Designing a nanobody against a Haliscomenobacter HTH domain

The target is a helix-turn-helix (HTH) domain-containing protein from Haliscomenobacter sp., and the sequence used may be just one domain of it. The site is a mostly helical surface near its N-terminus, mixing aromatic, aliphatic, polar and acidic side chains.

Target sequence: MKYQETLYRLNTLLDCLQQHKEVCIDELLASLQVPRTTLTRDIERLQSLGHEIEFCRKRRAYILIE

Starting nanobody, 118 residues: EVQLVESGGGLVQPGGSLRLSCTASGMTSDRFNMGWYRQAPGNQRELAATILSSGRLFYADSVKGRFTISRDKNTVYLQMNSLKPEDTAVYYCHLFVIPSGGGAPDYWGQGTQVTVSS

Structure prediction before any mutation:
Amino acid sequence: MKYQETLYRLNTLLDCLQQHKEVCIDELLASLQVPRTTLTRDIERLQSLGHEIEFCRKRRAYILIE
Amino acid sequence: EVQLVESGGGLVQPGGSLRLSCTASGMTSDRFNMGWYRQAPGNQRELAATILSSGRLFYADSVKGRFTISRDKNTVYLQMNSLKPEDTAVYYCHLFVIPSGGGAPDYWGQGTQVTVSS
């Protein structure tokens, strides 16, 4: 995958979390059509950029905390 | 059902301009992303430009500075300036929904041909 398409996916993911605050992992995987390992790496990259994103195991969801 | 209708393609000389438009219908919400992909013969379809529901923009490096994407409600526009022969392709409107809510995550138009040739 080209660098630009990775940036697009990362910003699409971030935009989704900023609008919805909490999104179930299954919805993210279905929407982005990527393996879970790719989604995990995307989230980790967003976290390294300073975004406060946590995973709730009970709800199986990523939560953006301001 | 979501439908995408593209228009604005055609034949233009190098250095010329074209403006593509795409109108989406059948959406159940206004929170969707729209953009343009293009496919030249023998190549894979590639991103050209996208505008997210937040207003955030993305351009492929090959079109930055020459193409401008904009959106008015359910219609997205691609202003293509300083066109080059390598811009020759079928341009497809793309609508992307995240989260998709159990429906399809994306939809494609039928495409509009852009040909840049002297």
């Amino acid at each position: 995958m080209k660098y630009q398409e990775t940036l697009y996916r990362l910003n699409t993911l971030l935009d989704c979390l900023q609008q919805h605050k909490e999104v179930c992992i299954d919805e993210l995987l279905a929407s982005l059509q990527v393996p879970r390992t790719t989604l995990t790496r995307d989230i980790e990259r967003l976290q390294s950029l300073g975004h406060e994103i946590e995973f709730c195991r009970k709800r199986r969801a990523y939560i953006l905390i301001e | 059902e979501v439908q995408l209708v593209e228009s604005g393609g055609g034949l233009v000389q190098p250095g010329g301009s074209l403006r593509l438009s795409c109108t989406a219908s059948g959406m159940t919400s206004d929170r969707f992303n729209m953009g343009w992909y293009r496919q030249a013969p023998g190549n894979q379809r590639e991103l050209a430009a996208t505008i997210l529901s937040s207003g955030r923009l993305f351009y492929a490096d090959s079109v930055k500075g020459r193409f401008t994407i904009s959106r008015d409600k359910n219609t997205v526009y691609l202003q293509m300036n300083s066109l080059k022969p390598e811009d020759t392709a079928v341009y497809y409107c793309h609508l992307f929904v995240i989260p998709s809510g159990g429906g399809a995550p994306d939809y494609w138009g039928q495409g509009t041909q852009v040909t840049v040739s002297s």

Every structure here is a prediction, and every binding outcome is inferred from those structures, with nothing measured. Numbering is sequential along each chain and follows no antibody scheme.

At the start, the nanobody's CDR2 loop and nearby framework lie along the target's first helix, from Gln4 to Gln19. CDR3 covers target Thr12, Cys16, His20 and the stretch from Glu27 to Gln33. Each round makes substitutions in the best design so far, the reference, which is initially this starting nanobody.

1. Carrying leucine 52 to isoleucine and phenylalanine 58 to tryptophan, both in CDR2, the predicted complex appears far less stable than the reference. Leu52 originally rests against target Asp15, and Phe58 against target Leu7 and Tyr8. The variant has no reliable placement on the target. Altered branching or a larger ring could spoil the fit, but the two cannot be separated here.

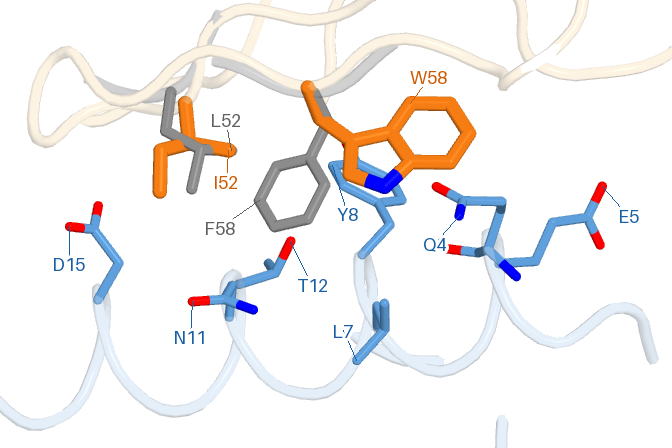
Leucine 52 to isoleucine and phenylalanine 58 to tryptophan, overlaid on the reference pose near target Leu7, Tyr8 and Asp15, with old side chains gray, new ones orange and target residues blue. Only one of the repeated predictions is pictured each time, with dashes for its possible hydrogen bonds; the text counts only contacts that most of the models share.

2. With leucine 52 to tryptophan alone, predicted binding drops sharply. Again no convincing pose emerges. The space Leu52 occupies beside target Asp15 probably cannot take an indole ring.

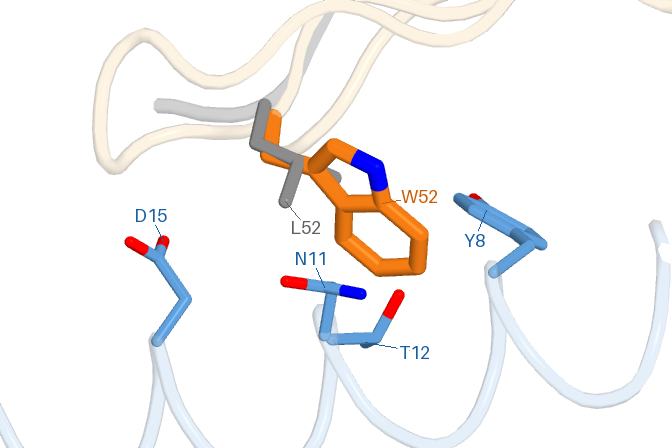
Leucine 52 to tryptophan, overlaid on the reference pose near target Tyr8, Asn11, Thr12 and Asp15.

3. For arginine 31 to leucine in CDR1 with proline 105 to tyrosine in CDR3, the computed verdict is unfavorable. Arg31 only grazes target His20, whereas leucine packs against Gln19 and His20. Tyr105 hydrogen-bonds to target Glu27 and touches Ala30 and Ser31, but gives up proline's contact with Gln33. Elsewhere, binder Leu47 leaves target Tyr8 and binder Ile98 leaves Thr12. These losses may outweigh the gains, though neither substitution can be singled out.

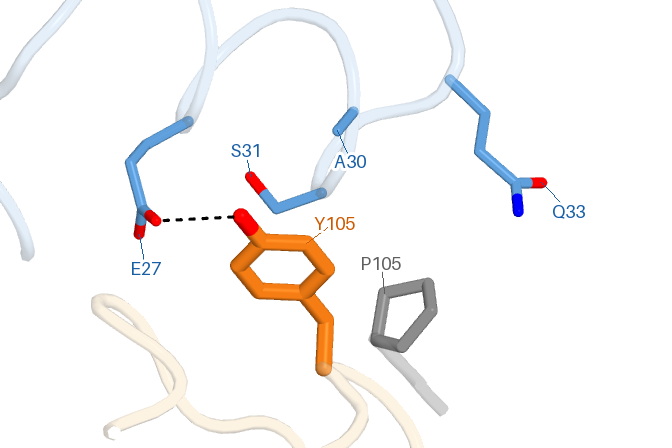
Proline 105 to tyrosine, with target Glu27, Ala30, Ser31 and Gln33.

4. With phenylalanine 96 to serine in CDR3, the modelled complex looks far less stable. The phenyl ring lies against target Thr12, Ser31 and Leu32, and the serine variant finds no dependable pose. Serine is presumably too short to reach the target from here.

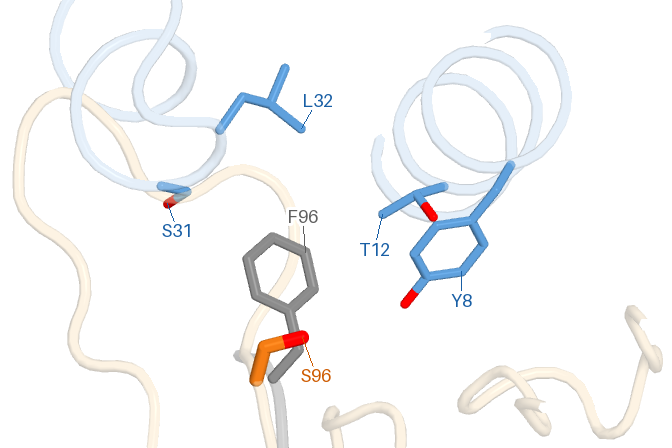
Phenylalanine 96 to serine, overlaid on the reference pose near target Tyr8, Thr12, Ser31 and Leu32.

5. Serine 54 to threonine, in CDR2, lowers predicted binding. Threonine keeps the hydrogen bond to target Asp15, adds one through the backbone, and packs against Asp15 and Gln19. The visible cost is remote, with binder Pro105 leaving target Gln33, so the contacts do not really explain the decline.

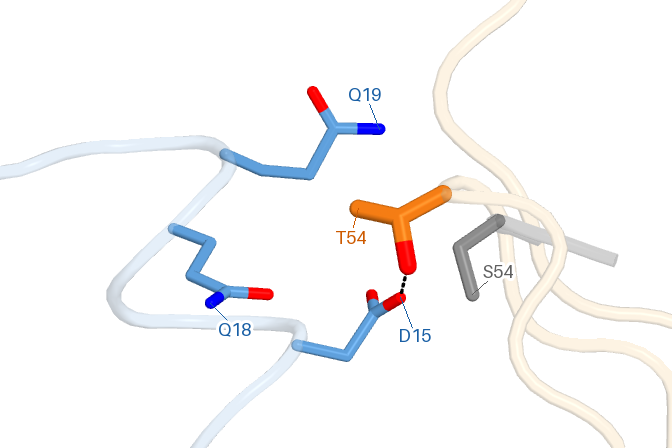
Serine 54 to threonine, with target Asp15, Gln18 and Gln19.

6. For proline 99 to serine in CDR3, the prediction is strongly unfavorable. Proline sits against target His20, Val23 and Glu27, while the variant cannot be placed with confidence. The ring likely supplies both a nonpolar surface and a backbone restraint, and serine offers neither.

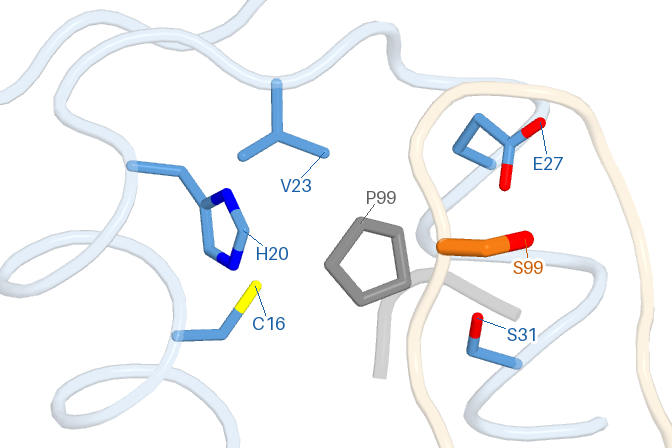
Proline 99 to serine, overlaid on the reference pose near target His20, Val23 and Glu27.

7. Carrying glycine 102 to serine in CDR3, the modelled complex appears less stable. Glycine brushes target Glu27, serine makes no lasting contact, and binder Pro105 slips off target Gln33. The loop may need glycine's backbone freedom here.

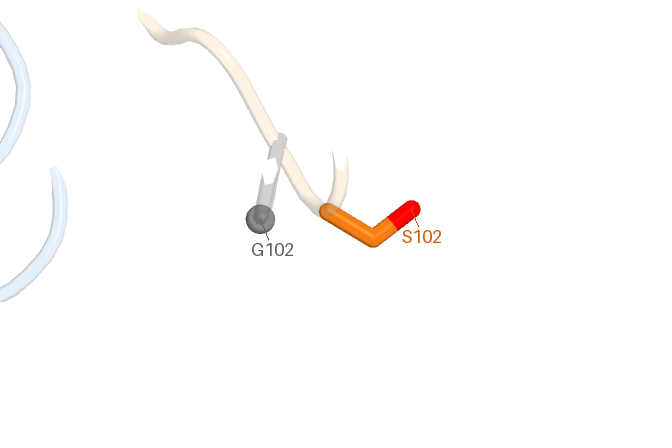
Glycine 102 to serine, with no target residue near enough to draw.

8. With arginine 31 to tyrosine and phenylalanine 96 to glutamine, predicted binding rises sharply. Tyr31 packs against target Gln19 and His20, where arginine hardly makes contact. Gln96 trades phenylalanine's packing for a hydrogen bond to target Tyr8, plausibly because it has the reach that serine lacks. Binder Ser100 also gains hydrogen bonds to target Glu27. The credit belongs to the pair, and this design becomes the reference.

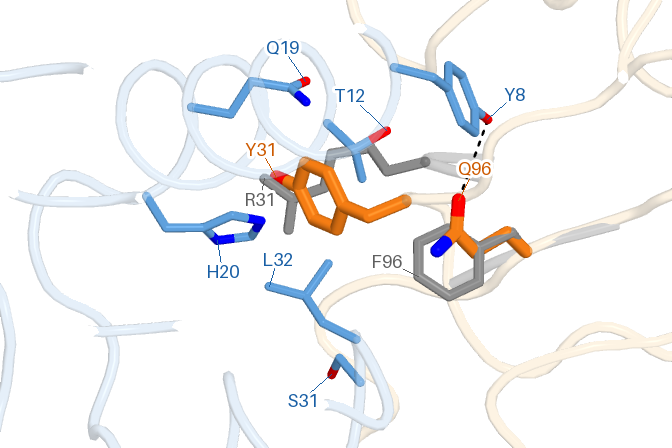
Arginine 31 to tyrosine and phenylalanine 96 to glutamine, with target Tyr8, Thr12, Gln19, His20, Ser31 and Leu32.

9. For leucine 52 to alanine, the computed verdict is strongly unfavorable. Leu52 now packs against target Tyr8, Asn11 and Asp15, and trimming it leaves no credible pose. Since tryptophan also fares badly, the position seems to need a side chain of about leucine's size.

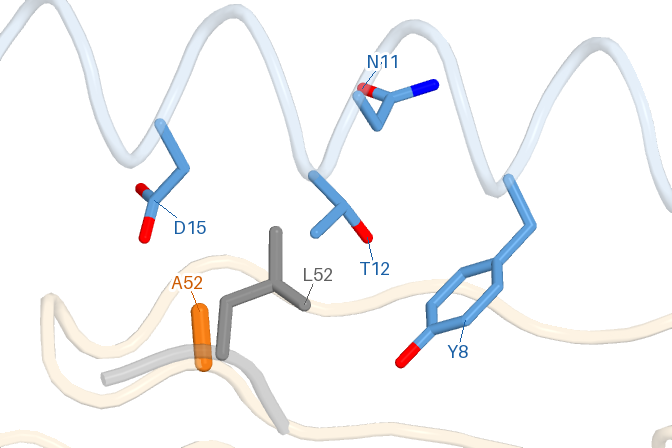
Leucine 52 to alanine, overlaid on the reference pose near target Tyr8, Asn11 and Asp15.

10. Carrying isoleucine 98 to glutamine in CDR3, the predicted complex appears far less stable. Isoleucine covers target Thr12, Cys16, Ser31 and Leu32. Glutamine keeps only Cys16 of these, hydrogen-bonding instead to Asp15 and, through the backbone, to His20. Binder Gln96 loses its bond to target Tyr8, and binder Ser100 its bonds to Glu27. New polar contacts seem a poor exchange for covering this fairly nonpolar patch.

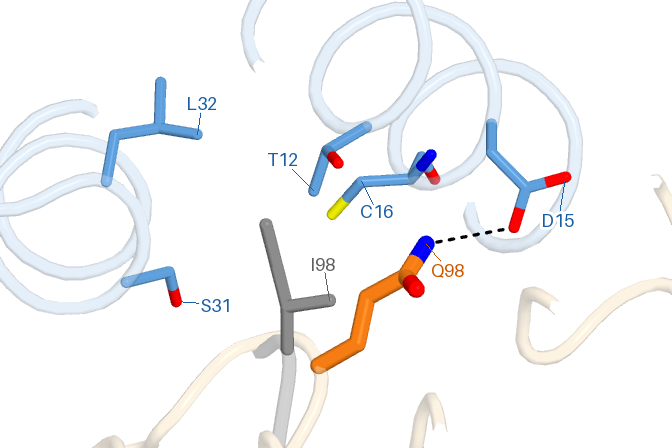
Isoleucine 98 to glutamine, with target Thr12, Asp15, Cys16, Ser31 and Leu32.

11. With tyrosine 31 to histidine, predicted binding goes down. The smaller ring still meets target His20 but no longer packs on Gln19. This isolates position 31 and suggests that spanning both target residues is worthwhile.

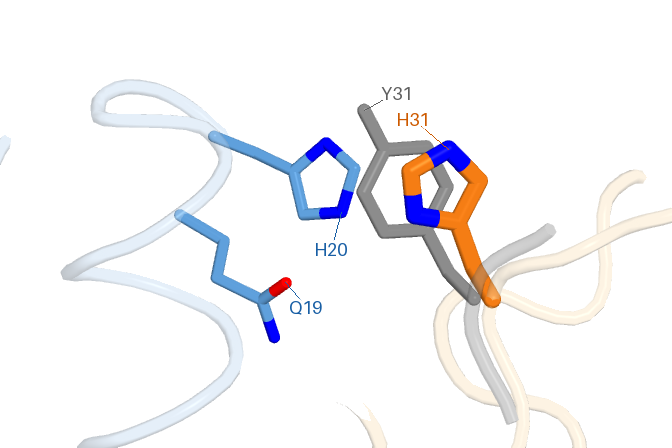
Tyrosine 31 to histidine, with target Gln19 and His20.

12. For tyrosine 31 to lysine with glutamine 96 to phenylalanine, the prediction is strongly unfavorable. Lysine only skims target Gln19, and the restored phenylalanine packs on Tyr8 and Thr12 without glutamine's hydrogen bond. Binder Thr50 picks up a bond to Tyr8, but binder Leu52 loses Tyr8 and Asn11. This largely undoes the chemistry of round 8, again without separating the two positions.

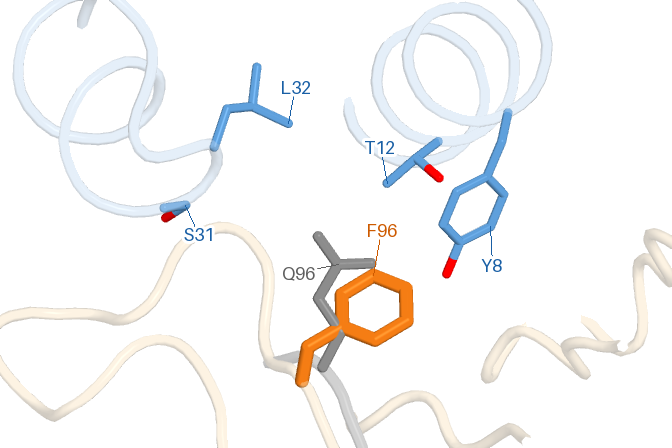
Glutamine 96 to phenylalanine, with target Tyr8, Thr12, Ser31 and Leu32.

13. With proline 99 to serine, now alongside Tyr31 and Gln96, the modelled complex appears far less stable. In the reference, proline rests on target His20 and Glu27, and without it the pose is again uncertain. The gains of round 8 apparently do not make it dispensable.

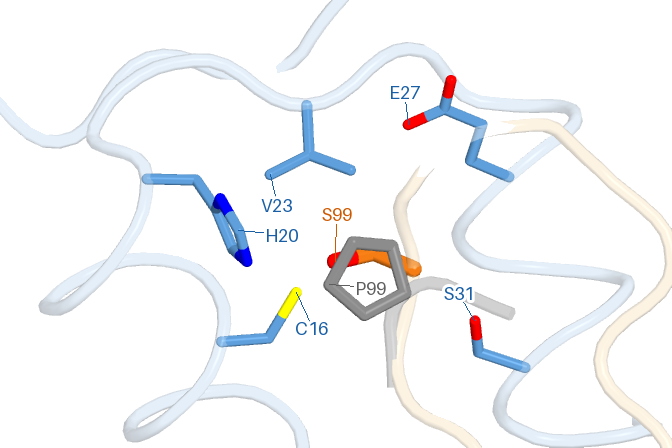
Proline 99 to serine, with target Cys16, His20, Val23, Glu27 and Ser31.

14. Valine 97 to glutamine, in CDR3, reduces predicted binding. Either side chain makes only marginal contact with target Ser31, but binder Ser100 loses a hydrogen bond to that residue. Valine may act indirectly, by supporting the loop's shape.

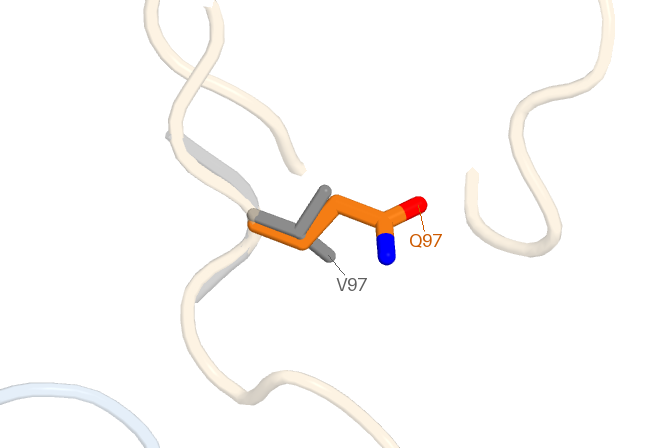
Valine 97 to glutamine, with no target residue close enough to show.

15. For asparagine 33 to leucine in CDR1 with serine 54 to isoleucine, the computed verdict is strongly unfavorable. Asn33 lies at the edge of contact with target Tyr8, Thr12 and Asp15, while Ser54 hydrogen-bonds to Asp15 and touches Gln19. The variant has no trustworthy pose. Both substitutions put hydrocarbon near a carboxylate, and either could be responsible.

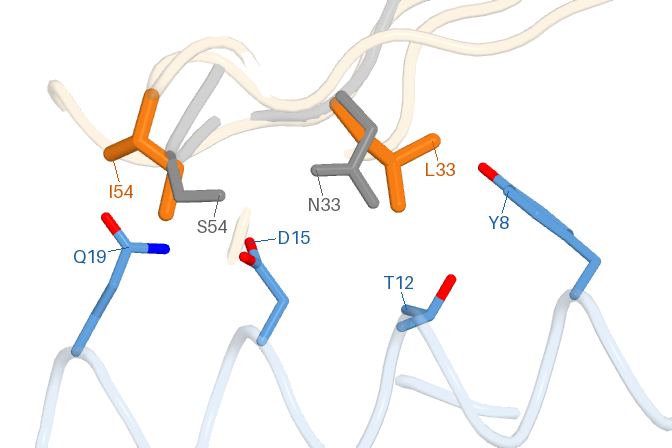
Asparagine 33 to leucine and serine 54 to isoleucine, overlaid on the reference pose near target Tyr8, Thr12, Asp15 and Gln19.

16. Carrying aspartate 106 to alanine in CDR3, the predicted complex appears more stable. Aspartate just grazes target Gln33, and alanine has no persistent contact. The gain shows up at binder Asn33, which now hydrogen-bonds to target Tyr8 and Thr12. Removing the charge may let the loops settle differently, though the local contacts do not show how. This becomes the reference.

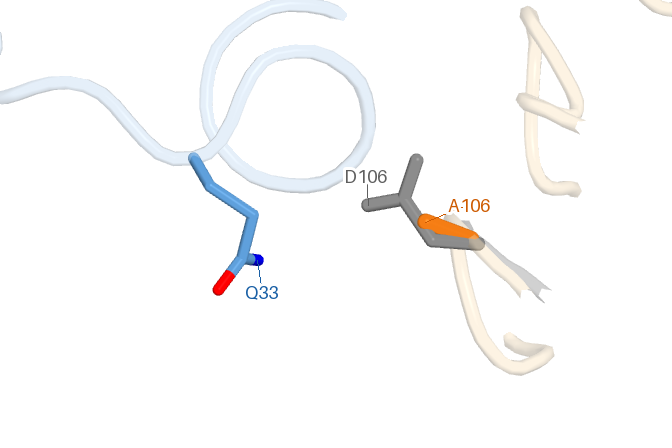
Aspartate 106 to alanine, with target Gln33.

17. With leucine 52 to threonine and serine 53 to asparagine, predicted binding falls steeply. Thr52 hydrogen-bonds to target Asp15 but abandons leucine's packing on Tyr8 and Asn11. Asn53 keeps a hydrogen bond to target Gln19 while losing the backbone bond to Asp15, and binder Asn33 lets go of Tyr8 and Thr12. Losing leucine is a plausible cause given round 9, but asparagine may contribute.

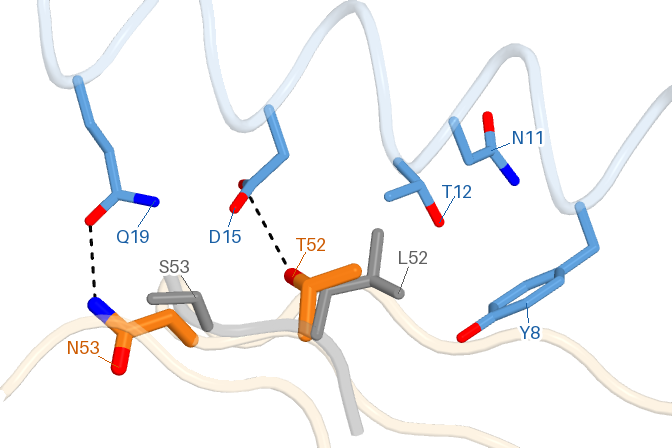
Leucine 52 to threonine and serine 53 to asparagine, with target Tyr8, Asn11, Asp15 and Gln19.

The best design overall comes from round 16 and carries arginine 31 to tyrosine, phenylalanine 96 to glutamine and aspartate 106 to alanine. Its interface is confidently modelled, and it is predicted to bind far better than the starting nanobody.

Final sequence: EVQLVESGGGLVQPGGSLRLSCTASGMTSDYFNMGWYRQAPGNQRELAATILSSGRLFYADSVKGRFTISRDKNTVYLQMNSLKPEDTAVYYCHLQVIPSGGGAPAYWGQGTQVTVSS

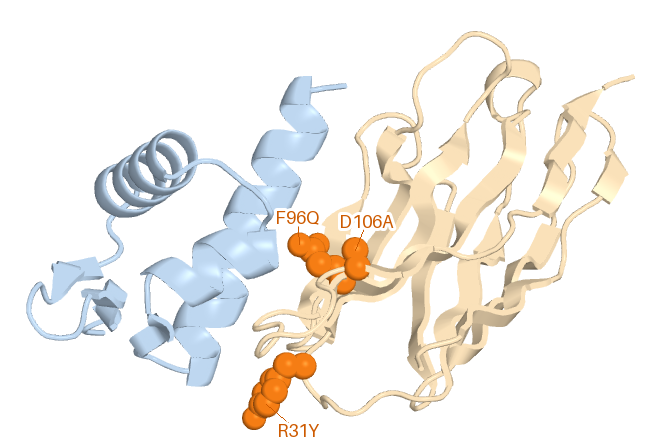
The whole final complex, with the target pale blue, the nanobody pale orange and the side chains that differ from the start as orange spheres.

The predictions favor a binder that combines close packing with well-placed polar groups. Along the first helix, target Tyr8 is flanked by binder Leu47, Thr50, Leu52 and Phe58, and hydrogen-bonded by Asn33 and Gln96. Leucine is preferred at 52 to everything else tried. Target Asp15 and Gln19 suit the small hydroxyl side chains of binder Ser53 and Ser54, and a tyrosine at 31 spans target Gln19 and His20.

In CDR3, the models favor nonpolar Ile98 over target Cys16 and Leu32, and rigid Pro99 against His20 and Glu27. Binder Ser100 hydrogen-bonds to target Glu27 and Ser31. Val97 and Gly102 are best kept despite their scant contact, and alanine is preferred to aspartate at 106.

The predictions argue against resizing position 52, putting serine at 96, making 98 or 99 polar, or enlarging 54. Extra hydrogen bonds alone are a poor guide, since several variants gain them and still fare worse in the models.